# Computed Sequence Changes in an Antibody Fv Against a Lactococcus Plasmid Stabilization Protein

## Target and Site

The target was a plasmid stabilization protein from Lactococcus; the sequence used may be one domain of it.

Target sequence: MRGTDLEYRIEYDPSVLDKISDIRDYISNVLLNPTTADKRVKNIFDDIEKIKYMPEGYPSADEKIGKRLSQKFDTRFTLIVSKKYMVFFFIDNQRIVVSHLLPTSTNYFDLFI

The binder was an antibody Fv, a heavy variable domain (H:) paired with a light one (L:). Residues were numbered sequentially along each chain, not by an antibody scheme. Residues without a prefix belong to the target.

Starting design: VH: QVQLVESGGGLVKPGGSLRLSCAASGFDIDLIDMTWIRQAPGQGLEWVSYISFQTGETYYADSVKGRFTISRDNAKNSLFLQMNSLRVEDTAVYYCARKGRLSSWGVWGQGTTVTVSS VL: DIQMTQSPSSLSASVGDRVTITCRASQSINNYLNWYQQKPGKAPKLLIYATDSLESGVPSRFSGSGSGTDFTLTISSLQPEDFATYYCQQYNKFPSYTFGQGTRLEIK

Computed backbone of the complex, before any changes:
């Protein structure tokens, strides 16, 4: 199958969207900077959308961490928003599933909980 | 805790209108896709309407197109279904649900009952 | 829209039995199929997504299989709490994620 003939669709795990909401709430309500909060959310989504361009070209998260993050899928990763966040995702046919969004300094061992 | 609570159901005559509400707690409704699904008495589940959080685009089953309108109010963290020109066949329990993993419906409300009868 | 046809419409089984419920799509849906359980007076509950992936908290006696047009839900050893109605749902064609008619599983 030639995957370049079909457009990918981004699917978000609800936990990722909850994390994005937490980021927005912290910047807007704790740091009192709602304009920066809105811009950060936009930048997160814009950078994630770039994964659609050659998603198979991103490096293996499983290899980086030294263990599989999913029993079924090969997990890949990228850094977004000036390397502030690491995004984990996998490819399921024409769907790109974003499974995790974490601060770049996160302890990856806890991802399996 | 993530929770959805529907309200606004009731008894209405054919041709009438109702507005259903779905109050969300434990998550932000502006950052997730939402749907309405209904179940007629003794029958199966039927998808009714969908709203995309990213685009705001709305979608409807053919059976309700032109009569029902899905909307949200992000400030109230609530989803709505405006139902106009109601018919007897619209009688059902109406559930709201939020998108789960891989386009499943992972969290459902308990439902609100709409009865359309003369 | 993609029509989803479940069979049987209802069945009776005893605790400990192995039960298989089938779902057929009117066209290929790849692996884009979910299974739900619904008890009387309650909202549906997601059991399985993507044909064979168990939702968190779902017992391992539930399993799913299939691809293309033909899918199965299997309960390997029925428990008293498994008596319910089961629905399949396709999500291949956005936005009309249609459900099967349901299969009612009753105690024998």

Structures and effects alike were calculated, and nothing here was tested by experiment.

The site combined three kinds of surface. Helices supplied Pro14, Leu17, Asp18, Ile20, Ser21, Arg24, Asp25, Phe45 and Glu49. Strands supplied Arg9, Glu11, Tyr12, Phe90, Asp92 and Arg95, and loops added Asp13, Lys72, Phe73 and Asn93. It was therefore a small greasy patch around Leu17 and Phe45, ringed by charges of both signs.

In the starting model, the first two heavy-chain loops covered the helices. H:Leu31, H:Ile32 and H:Phe53 lay on the greasy patch, while H:Asp28 and H:Asp30 paired with Arg24. The third heavy-chain loop met the acidic residues Glu11, Asp13 and Asp18 through H:Lys99, H:Arg101 and H:Arg98. The light chain faced Arg9, Lys72 and Arg95.

Each step below applied two changes to the best design so far, called the baseline.

## 1. H:I32W and H:R101K

H:Ile32, in the first heavy-chain loop, packed against Leu17. H:Arg101, in the third, formed a salt bridge with Asp13 and lay against it. The first change introduced a large aromatic ring; the second kept the positive charge on a different side chain.

Together they were expected to reduce affinity greatly, and the baseline stayed as it was. The binder shifted on the target, leaving H:Trp32 against Arg95 and H:Lys101 without a steady partner. The salt bridge from H:Arg98 to Asp18 also disappeared, as did the packing of H:Phe53 on Leu17. Losing two charge pairs with the acidic residues probably contributed, though the step cannot separate the two changes.

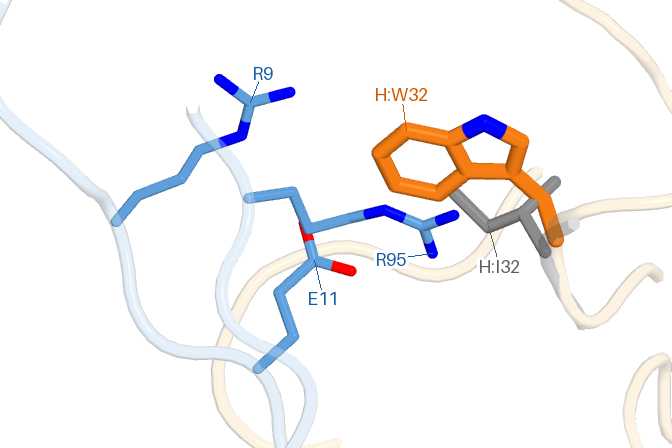
H:I32W with the target's Arg9, Glu11 and Arg95, the old binder laid onto the new pose; the old side chain is gray, the new one orange and the target's residues blue. Each close-up shows one of several predicted models, with close polar atoms joined by dashes; the text counts only contacts that most of the models share.

## 2. H:L102M and L:F94Y

H:Leu102, in the third heavy-chain loop, packed on Val97. L:Phe94, in the third light-chain loop, stacked against Arg9. Methionine kept the first position greasy but more flexible, and tyrosine added a hydroxyl to the second ring.

Predicted binding was improved, and both changes entered the baseline. Each new residue kept its predecessor's contact, while L:Tyr32 gained a hydrogen bond to the backbone of Gln94. H:Arg101 no longer packed on Asp13 but kept its salt bridge. The gain may reflect the retained greasy and aromatic contacts plus the added hydrogen bond, but the share due to each change is unknown.

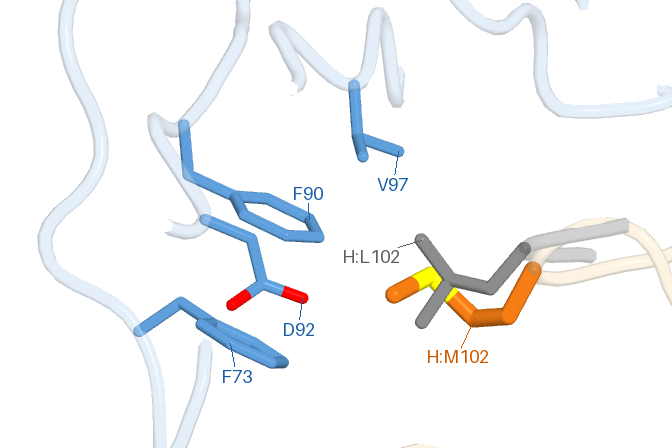
H:L102M with the target's Phe73, Phe90, Asp92 and Val97.

## 3. H:R98Y and L:N92T

H:Arg98 formed a salt bridge with Asp18. L:Asn92, in the third light-chain loop, made only marginal contact with Arg95. One change replaced a positive charge with a neutral aromatic ring; the other exchanged small polar side chains.

The pair was expected to hurt binding badly, so the baseline was retained. The model gave no reliable placement for the variant, and new contacts could not be read. Tyrosine cannot replace arginine's charge opposite Asp18, which is a plausible part of the loss.

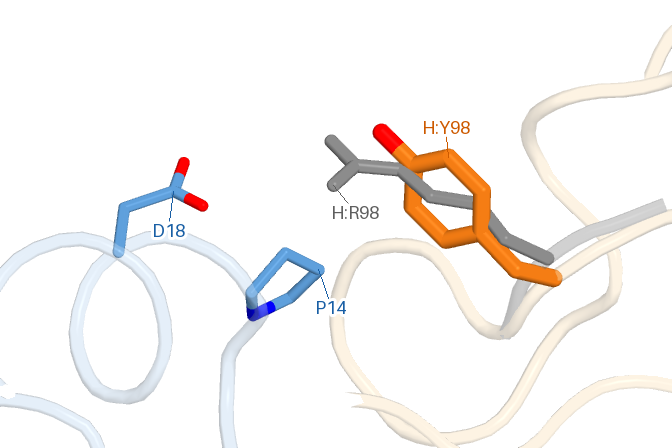
H:R98Y with the target's Pro14 and Asp18, the variant laid onto the earlier design's pose.

## 4. H:Q54R and L:S53K

H:Gln54, in the second heavy-chain loop, grazed Tyr12, Phe45 and Glu49. L:Ser53, in the second light-chain loop, hydrogen-bonded to Lys72. Both changes brought in a long, positively charged side chain.

Predicted binding was strongly reduced, and neither change was carried forward. No trustworthy pose emerged. At the light-chain position, a lysine facing Lys72 would be expected to repel it; the effect of H:Q54R alone remained unresolved.

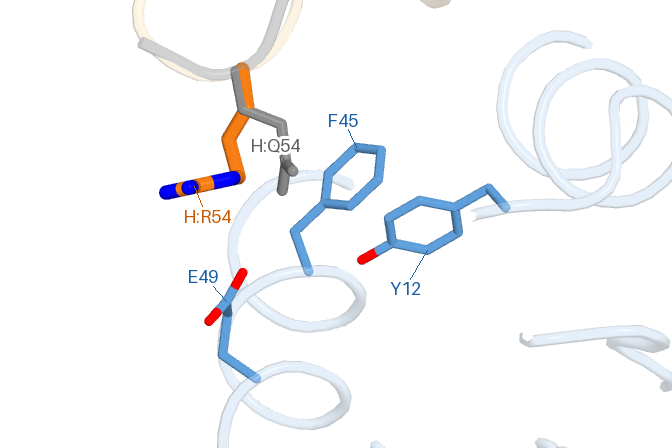
H:Q54R with the target's Tyr12, Phe45 and Glu49, the variant laid onto the earlier design's pose.

## 5. H:D28Y and L:S53D

H:Asp28, in the first heavy-chain loop, hydrogen-bonded to Ser21 and paired with Arg24, but it also sat near the like-charged Asp25. L:Ser53 still hydrogen-bonded to Lys72. The first change removed a negative charge, and the second added one.

This step was expected to enhance affinity, and both changes joined the baseline. H:Tyr28 hydrogen-bonded to Asp25 and packed against it, while L:Asp53 formed a salt bridge with Lys72. L:Tyr32 now hydrogen-bonded to Asn93 and no longer to the backbone of Gln94, and H:Leu31 lost its packing on Ile20. Both changes suited the local charges, easing repulsion near Asp25 and adding attraction at Lys72, which probably explains the improvement.

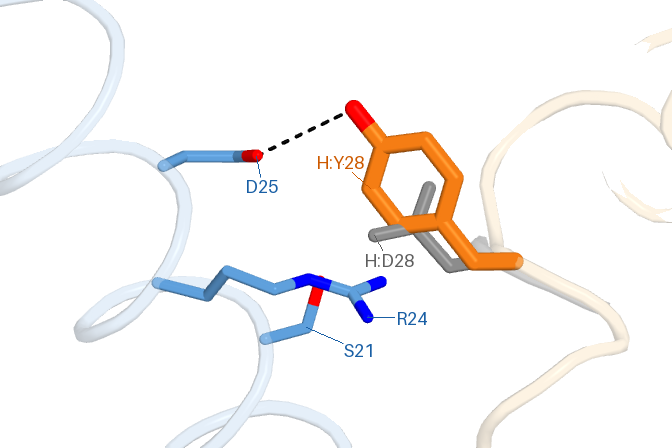
H:D28Y with the target's Ser21, Arg24 and Asp25.

## 6. H:Q54S and L:D52E

H:Gln54 again made light contact with Tyr12, Phe45 and Glu49. L:Asp52, in the second light-chain loop, held a salt bridge with Lys72. Serine shortened the first side chain, whereas glutamate lengthened the second without altering its charge.

Predicted binding fell by a large margin, leaving the baseline in place. H:Ser54 came near only Glu49, and L:Glu52 preserved the salt bridge. The shorter side chain's lost reach may have mattered, but these contacts do not account for so large a drop.

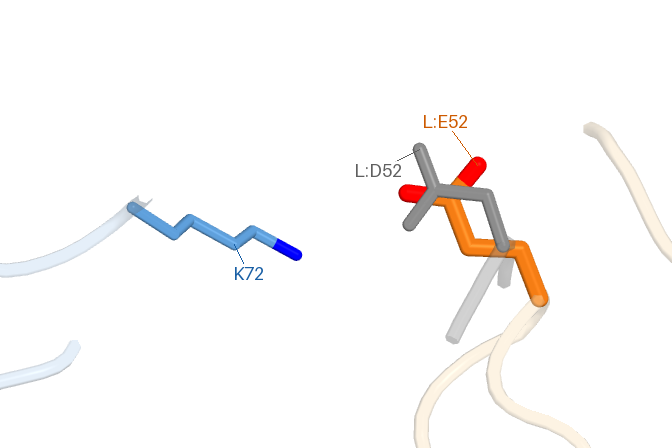
L:D52E with the target's Lys72.

## 7. H:Y28A and H:G100H

H:Tyr28 hydrogen-bonded to Asp25 and packed on it. H:Gly100, in the third heavy-chain loop, passed close to Pro14 with little contact. The changes cut one side chain down to a methyl group and put an imidazole ring where there had been none.

The combination was expected to hurt, and the baseline was kept. H:Ala28 lost both interactions with Asp25 and only skimmed Ser21 and Arg24. H:His100 gained nothing firm at Pro14, although H:Leu31 packed on Ile20 again. Alanine's lack of a polar or aromatic group is a likely contributor.

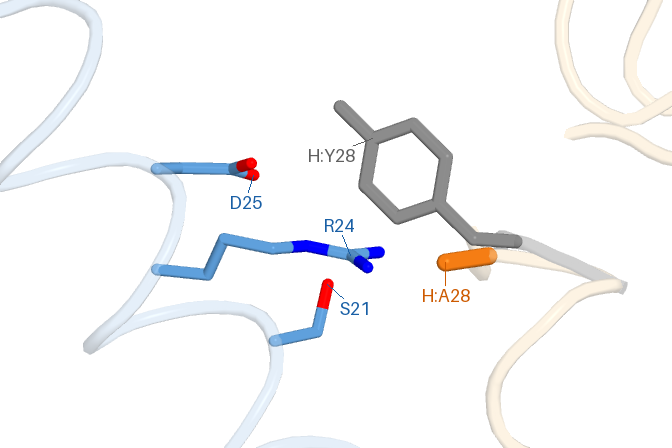
H:Y28A with the target's Ser21, Arg24 and Asp25.

## 8. H:L31K and H:R98Y

H:Leu31, in the first heavy-chain loop, packed on Ser21, Arg24 and Phe45. H:Arg98 now had only slight contact with Asp18. The changes placed a positive charge at the first position and removed one from the second.

Affinity was expected to drop sharply, and the baseline did not change. The variant's pose was too uncertain to interpret. Lysine would bring its charge close to Arg24 and sacrifice greasy contact with Phe45, a reasonable but unconfirmed explanation.

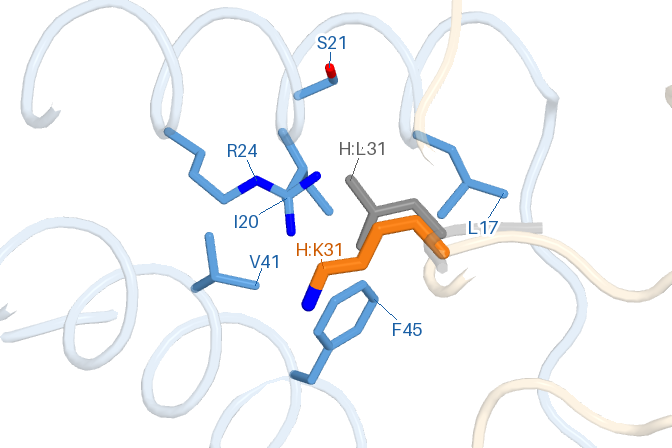
H:L31K with the target's Leu17, Ile20, Ser21, Arg24, Val41 and Phe45, the variant laid onto the earlier design's pose.

## 9. L:Y32F and L:Y94W

L:Tyr32, in the first light-chain loop, hydrogen-bonded to Asn93 and to the backbone of Asp92, and packed on Asp92 and Arg95. L:Tyr94 packed on Arg9. Both positions remained aromatic, but L:Y32F removed a hydroxyl and L:Y94W enlarged the ring system.

Predicted binding was reduced, and the earlier residues were retained. L:Phe32 packed on Asn93 and Arg95 without either hydrogen bond, while L:Trp94 still covered Arg9. The missing hydroxyl at position 32 is the clearest likely cause, though the tryptophan may also have played a part.

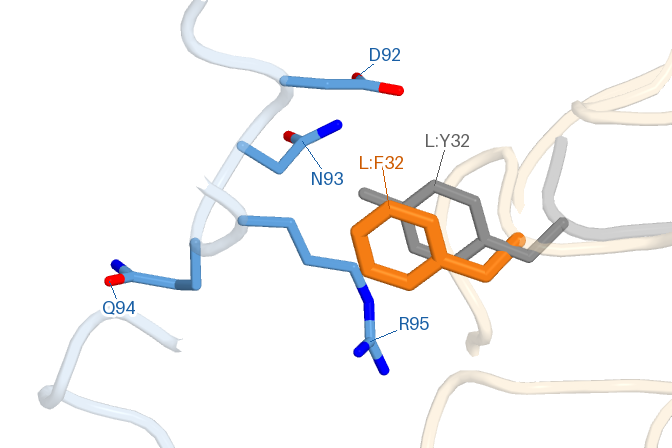
L:Y32F with the target's Asp92, Asn93, Gln94 and Arg95.

## 10. H:D30H and H:F53Y

H:Asp30, in the first heavy-chain loop, paired with Arg24. H:Phe53, in the second, packed on Tyr12, Leu17 and Phe45. Histidine replaced the acid, and tyrosine added a hydroxyl to the buried-facing ring.

The effect was expected to be strongly unfavorable, so the baseline stood. The model could not place the variant with confidence. Losing the negative charge opposite Arg24 probably hurt; whether the extra hydroxyl did so too cannot be told.

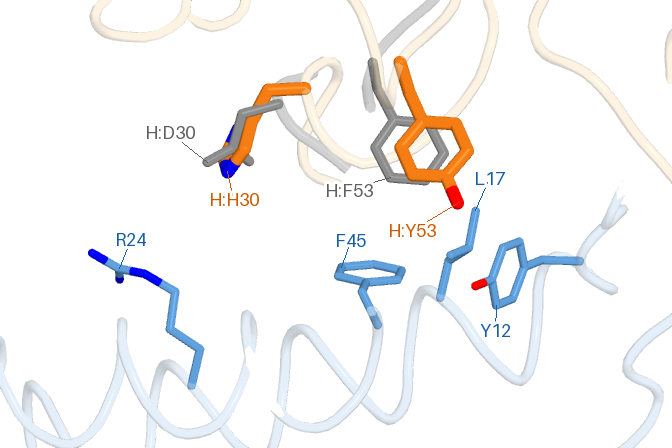
H:F53Y and H:D30H with the target's Tyr12, Leu17, Arg24 and Phe45.

## 11. H:Q54H and L:D53Y

H:Gln54 still brushed Tyr12, Phe45 and Glu49, and L:Asp53 held its salt bridge with Lys72. The changes introduced a ring at each position and removed the light-chain acid.

Predicted binding was reduced by a wide margin, and the baseline was unchanged. H:His54 packed on Phe45 and Glu49 and hydrogen-bonded to Glu49, while L:Tyr53 packed on Lys72. H:Arg101 also gained packing on Pro14, but H:Met102 lost Val97 and L:Tyr32 lost Arg95. The vanished salt bridge at Lys72 may have outweighed the new contacts.

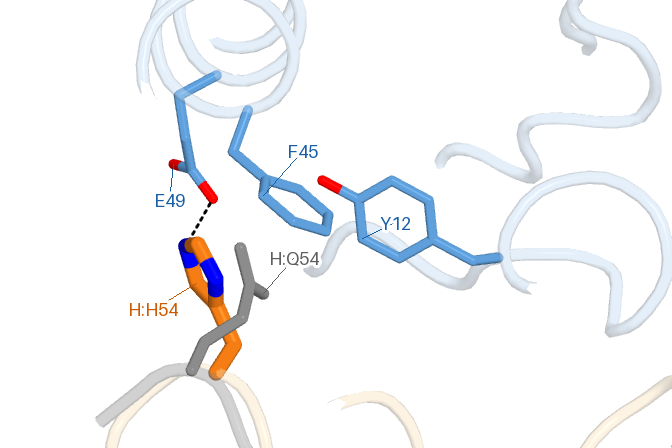
H:Q54H with the target's Tyr12, Phe45 and Glu49.

## 12. H:I32W and L:A50D

H:Ile32 packed on Leu17, as at the start. L:Ala50, in the second light-chain loop, barely met Lys72. Tryptophan offered a much broader greasy surface, and aspartate offered a negative charge.

This pair was expected to help, and both changes became part of the baseline. H:Trp32 spread over Pro14, Leu17 and Asp18. L:Asp50 formed a salt bridge with Lys72 alongside a hydrogen bond from its own backbone, despite lying near the like-charged Asp92. H:Met102 gained packing on Phe73, while L:Tyr32 lost its packing on Arg95. Wider aromatic coverage and added charge pairing both fit the gain, but the step does not apportion it.

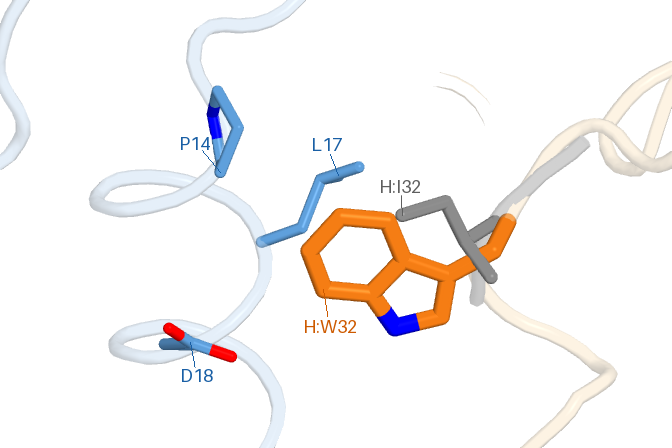
H:I32W with the target's Pro14, Leu17 and Asp18.

## 13. H:M102W and L:Y32D

H:Met102 packed on Phe73. L:Tyr32 hydrogen-bonded to Asp92, both side chain and backbone, and to Asn93, and it also packed on Asp92. The first change enlarged a greasy side chain; the second replaced an aromatic ring with an acid.

Predicted binding was essentially unchanged, and the baseline was not replaced. H:Trp102 reached both Phe73 and Phe90. L:Asp32 formed a salt bridge with Arg95 but placed its charge near Asp92. H:Lys99 paired with Glu11, and H:Arg101 packed on Pro14. The new contacts may have been offset by repulsion from Asp92 and the lost hydrogen bonds.

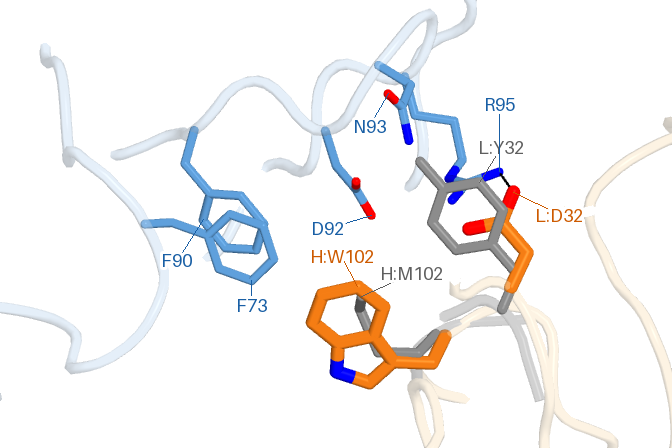
H:M102W and L:Y32D with the target's Phe73, Phe90, Asp92, Asn93 and Arg95.

## 14. H:S103T and L:Y94N

H:Ser103, in the third heavy-chain loop, hydrogen-bonded to Glu11. L:Tyr94 packed on Arg9. Threonine added a methyl group, while asparagine replaced the ring with a small polar side chain.

The step was expected to reduce affinity greatly, and the baseline remained. H:Thr103 hydrogen-bonded to both Glu11 and Arg95, H:Lys99 paired with Glu11, and H:Arg101 packed on Pro14. L:Asn94, however, scarcely reached Arg9. Loss of the aromatic surface there is a likely factor, though the gains elsewhere make the size of the drop hard to explain.

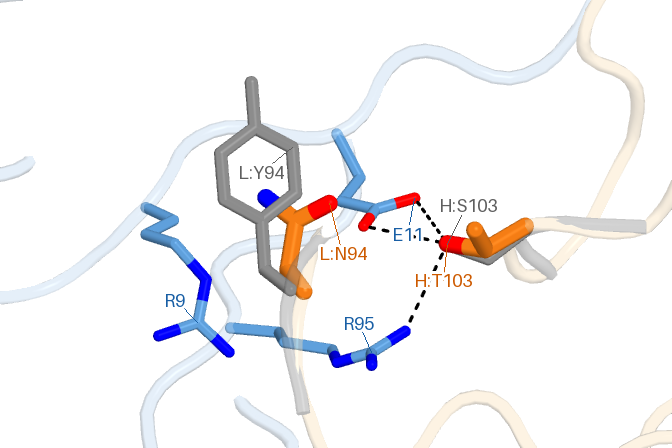
H:S103T and L:Y94N with the target's Arg9, Glu11 and Arg95.

## 15. H:F53L and H:Q54I

H:Phe53 packed on Tyr12, Leu17 and Phe45, and its neighbor H:Gln54 now packed on Tyr12. Both changes introduced branched, greasy side chains, one replacing a ring and the other a polar amide.

Predicted binding was cut heavily, and both original residues were kept. The variant had no dependable pose. Leucine is smaller than phenylalanine and lacks its ring, so weaker coverage of the patch is a plausible reason, with the contribution of H:Q54I unresolved.

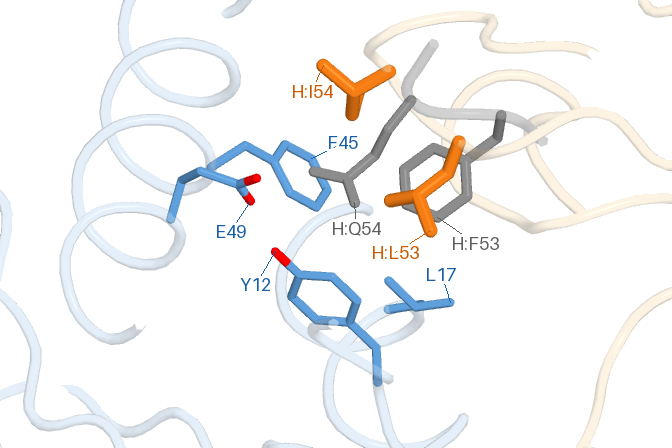
H:F53L and H:Q54I with the target's Tyr12, Leu17, Phe45 and Glu49.

## 16. H:G100E and H:S103N

H:Gly100 lay near Pro14 with little contact, and H:Ser103 hydrogen-bonded to Glu11. The changes added an acidic side chain at the first position and a bulkier amide at the second.

A large loss of affinity was expected, and the baseline held. The resulting pose could not be trusted. A new negative charge in a loop facing Glu11, Asp13 and Asp18 would tend to be repelled, which may explain part of the result.

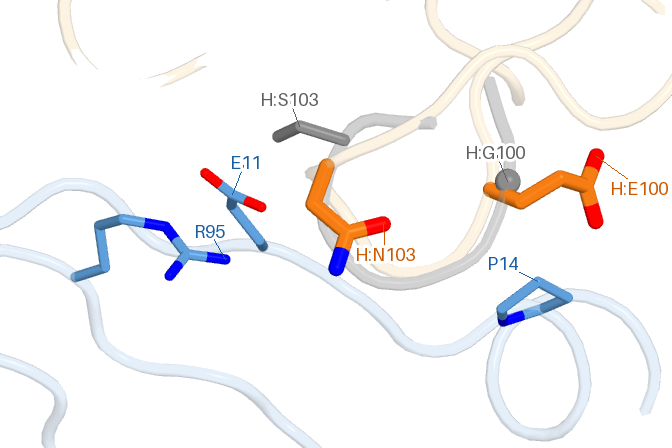
H:S103N and H:G100E with the target's Glu11, Pro14 and Arg95, the variant laid onto the earlier design's pose.

## 17. H:F53N and H:M102Q

H:Phe53 covered Tyr12, Leu17 and Phe45, and H:Met102 packed on Phe73. Both changes put a polar amide in place of a greasy side chain.

Together they were expected to hurt, and neither was adopted. H:Asn53 only touched the edges of its three former partners, while H:Gln102 hydrogen-bonded to Arg95. H:Tyr28 gained packing on Ser21 and Arg24, and H:Leu31 exchanged Arg24 for Ile20, but L:Asp50 lost both interactions with Lys72. Polar side chains match the greasy surfaces poorly, a likely reason for the loss.

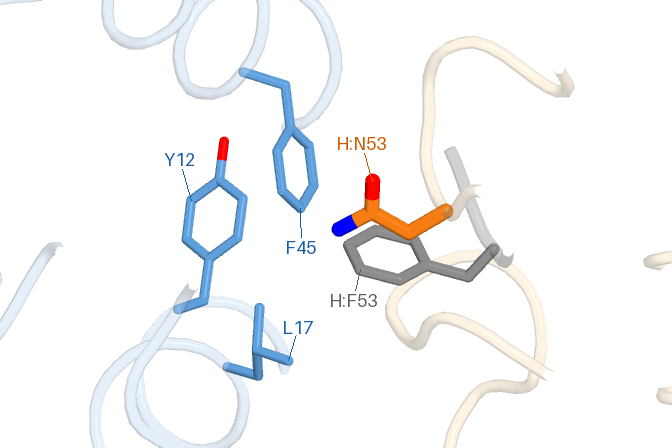
H:F53N with the target's Tyr12, Leu17 and Phe45.

## 18. L:D53K and L:Y91F

L:Asp53 formed a salt bridge with Lys72. L:Tyr91, in the third light-chain loop, packed on Arg95. The first change reversed a charge, and the second removed only a hydroxyl.

Predicted binding was greatly reduced, and the baseline was left intact. L:Lys53 faced the like-charged Lys72, and L:Phe91 made a backbone hydrogen bond to Arg9 instead of packing on Arg95. H:Lys99 paired with Glu11, H:Arg101 packed on Pro14, and L:Tyr32 packed on Arg95. Yet L:Tyr32 lost its packing on Asp92 and hydrogen bond to that side chain, and H:Met102 lost Phe73. Repulsion at Lys72 is the simplest likely contributor.

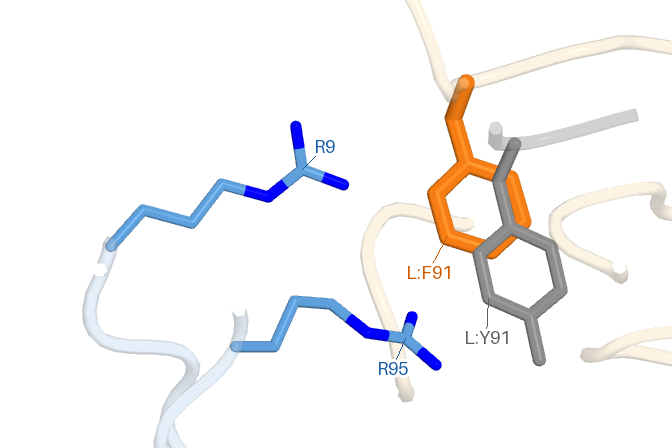
L:Y91F with the target's Arg9 and Arg95.

## Final Design

The best design was the baseline set at step 12. It combined H:D28Y, H:I32W, H:L102M, L:A50D, L:S53D and L:F94Y, and its predicted binding was far better than that of the starting design.

Final design: VH: QVQLVESGGGLVKPGGSLRLSCAASGFYIDLWDMTWIRQAPGQGLEWVSYISFQTGETYYADSVKGRFTISRDNAKNSLFLQMNSLRVEDTAVYYCARKGRMSSWGVWGQGTTVTVSS VL: DIQMTQSPSSLSASVGDRVTITCRASQSINNYLNWYQQKPGKAPKLLIYDTDDLESGVPSRFSGSGSGTDFTLTISSLQPEDFATYYCQQYNKYPSYTFGQGTRLEIK

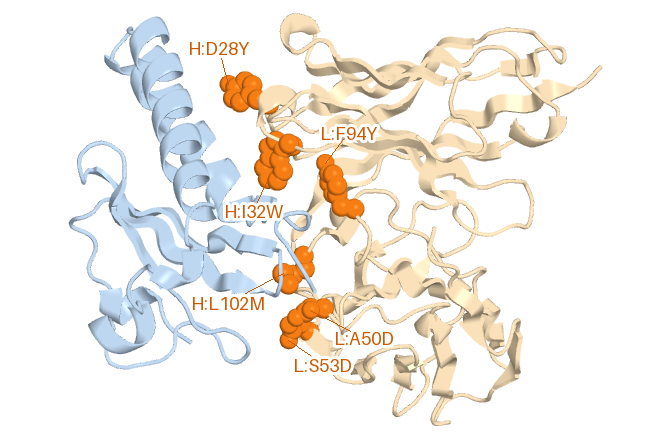
The whole final complex, with the target in pale blue, the binder in pale orange and the side chains that differ from the start as orange spheres.

## What This Target Wants from a Binder

The predictions favor a broad greasy and aromatic surface over the helices. H:Phe53 anchors it on Tyr12, Leu17 and Phe45; tyrosine, leucine and asparagine all fared worse there, always alongside another change. H:Leu31 supports the same patch, and lysine there was unfavorable in its one paired test. Tryptophan at H:32 appears useful when it reaches Pro14 and Leu17, but it also appeared in a failed pair whose pose shifted.

Around that patch, charges should be complementary. Lys72 favors acids at L:50, L:52 and L:53, with the best support at L:53, where aspartate accompanied a gain and lysine or tyrosine accompanied large losses. H:Asp30 suits Arg24, and H:Tyr28 appears to suit Asp25 better than aspartate or alanine. Arginine at H:98 and H:101 suits the acidic side of the site, though its contact at H:98 became slight.

Aromatic residues at L:91 and L:94 suit Arg95 and Arg9, with tyrosine the best choice seen at each. L:Tyr32 offers useful hydrogen bonds, although aspartate was tolerated in one combination. H:102 favors a greasy side chain: methionine did well, tryptophan came out level in its pair, and glutamine accompanied a loss.

H:Gln54, H:Gly100 and H:Ser103 are best left alone, even though their contacts do not fully show why. Above all, the predictions advise against positive charge facing Lys72, added negative charge near the acidic residues, and small or polar replacements on the greasy patch. Because every step paired two changes, these remain modelled preferences, not isolated effects.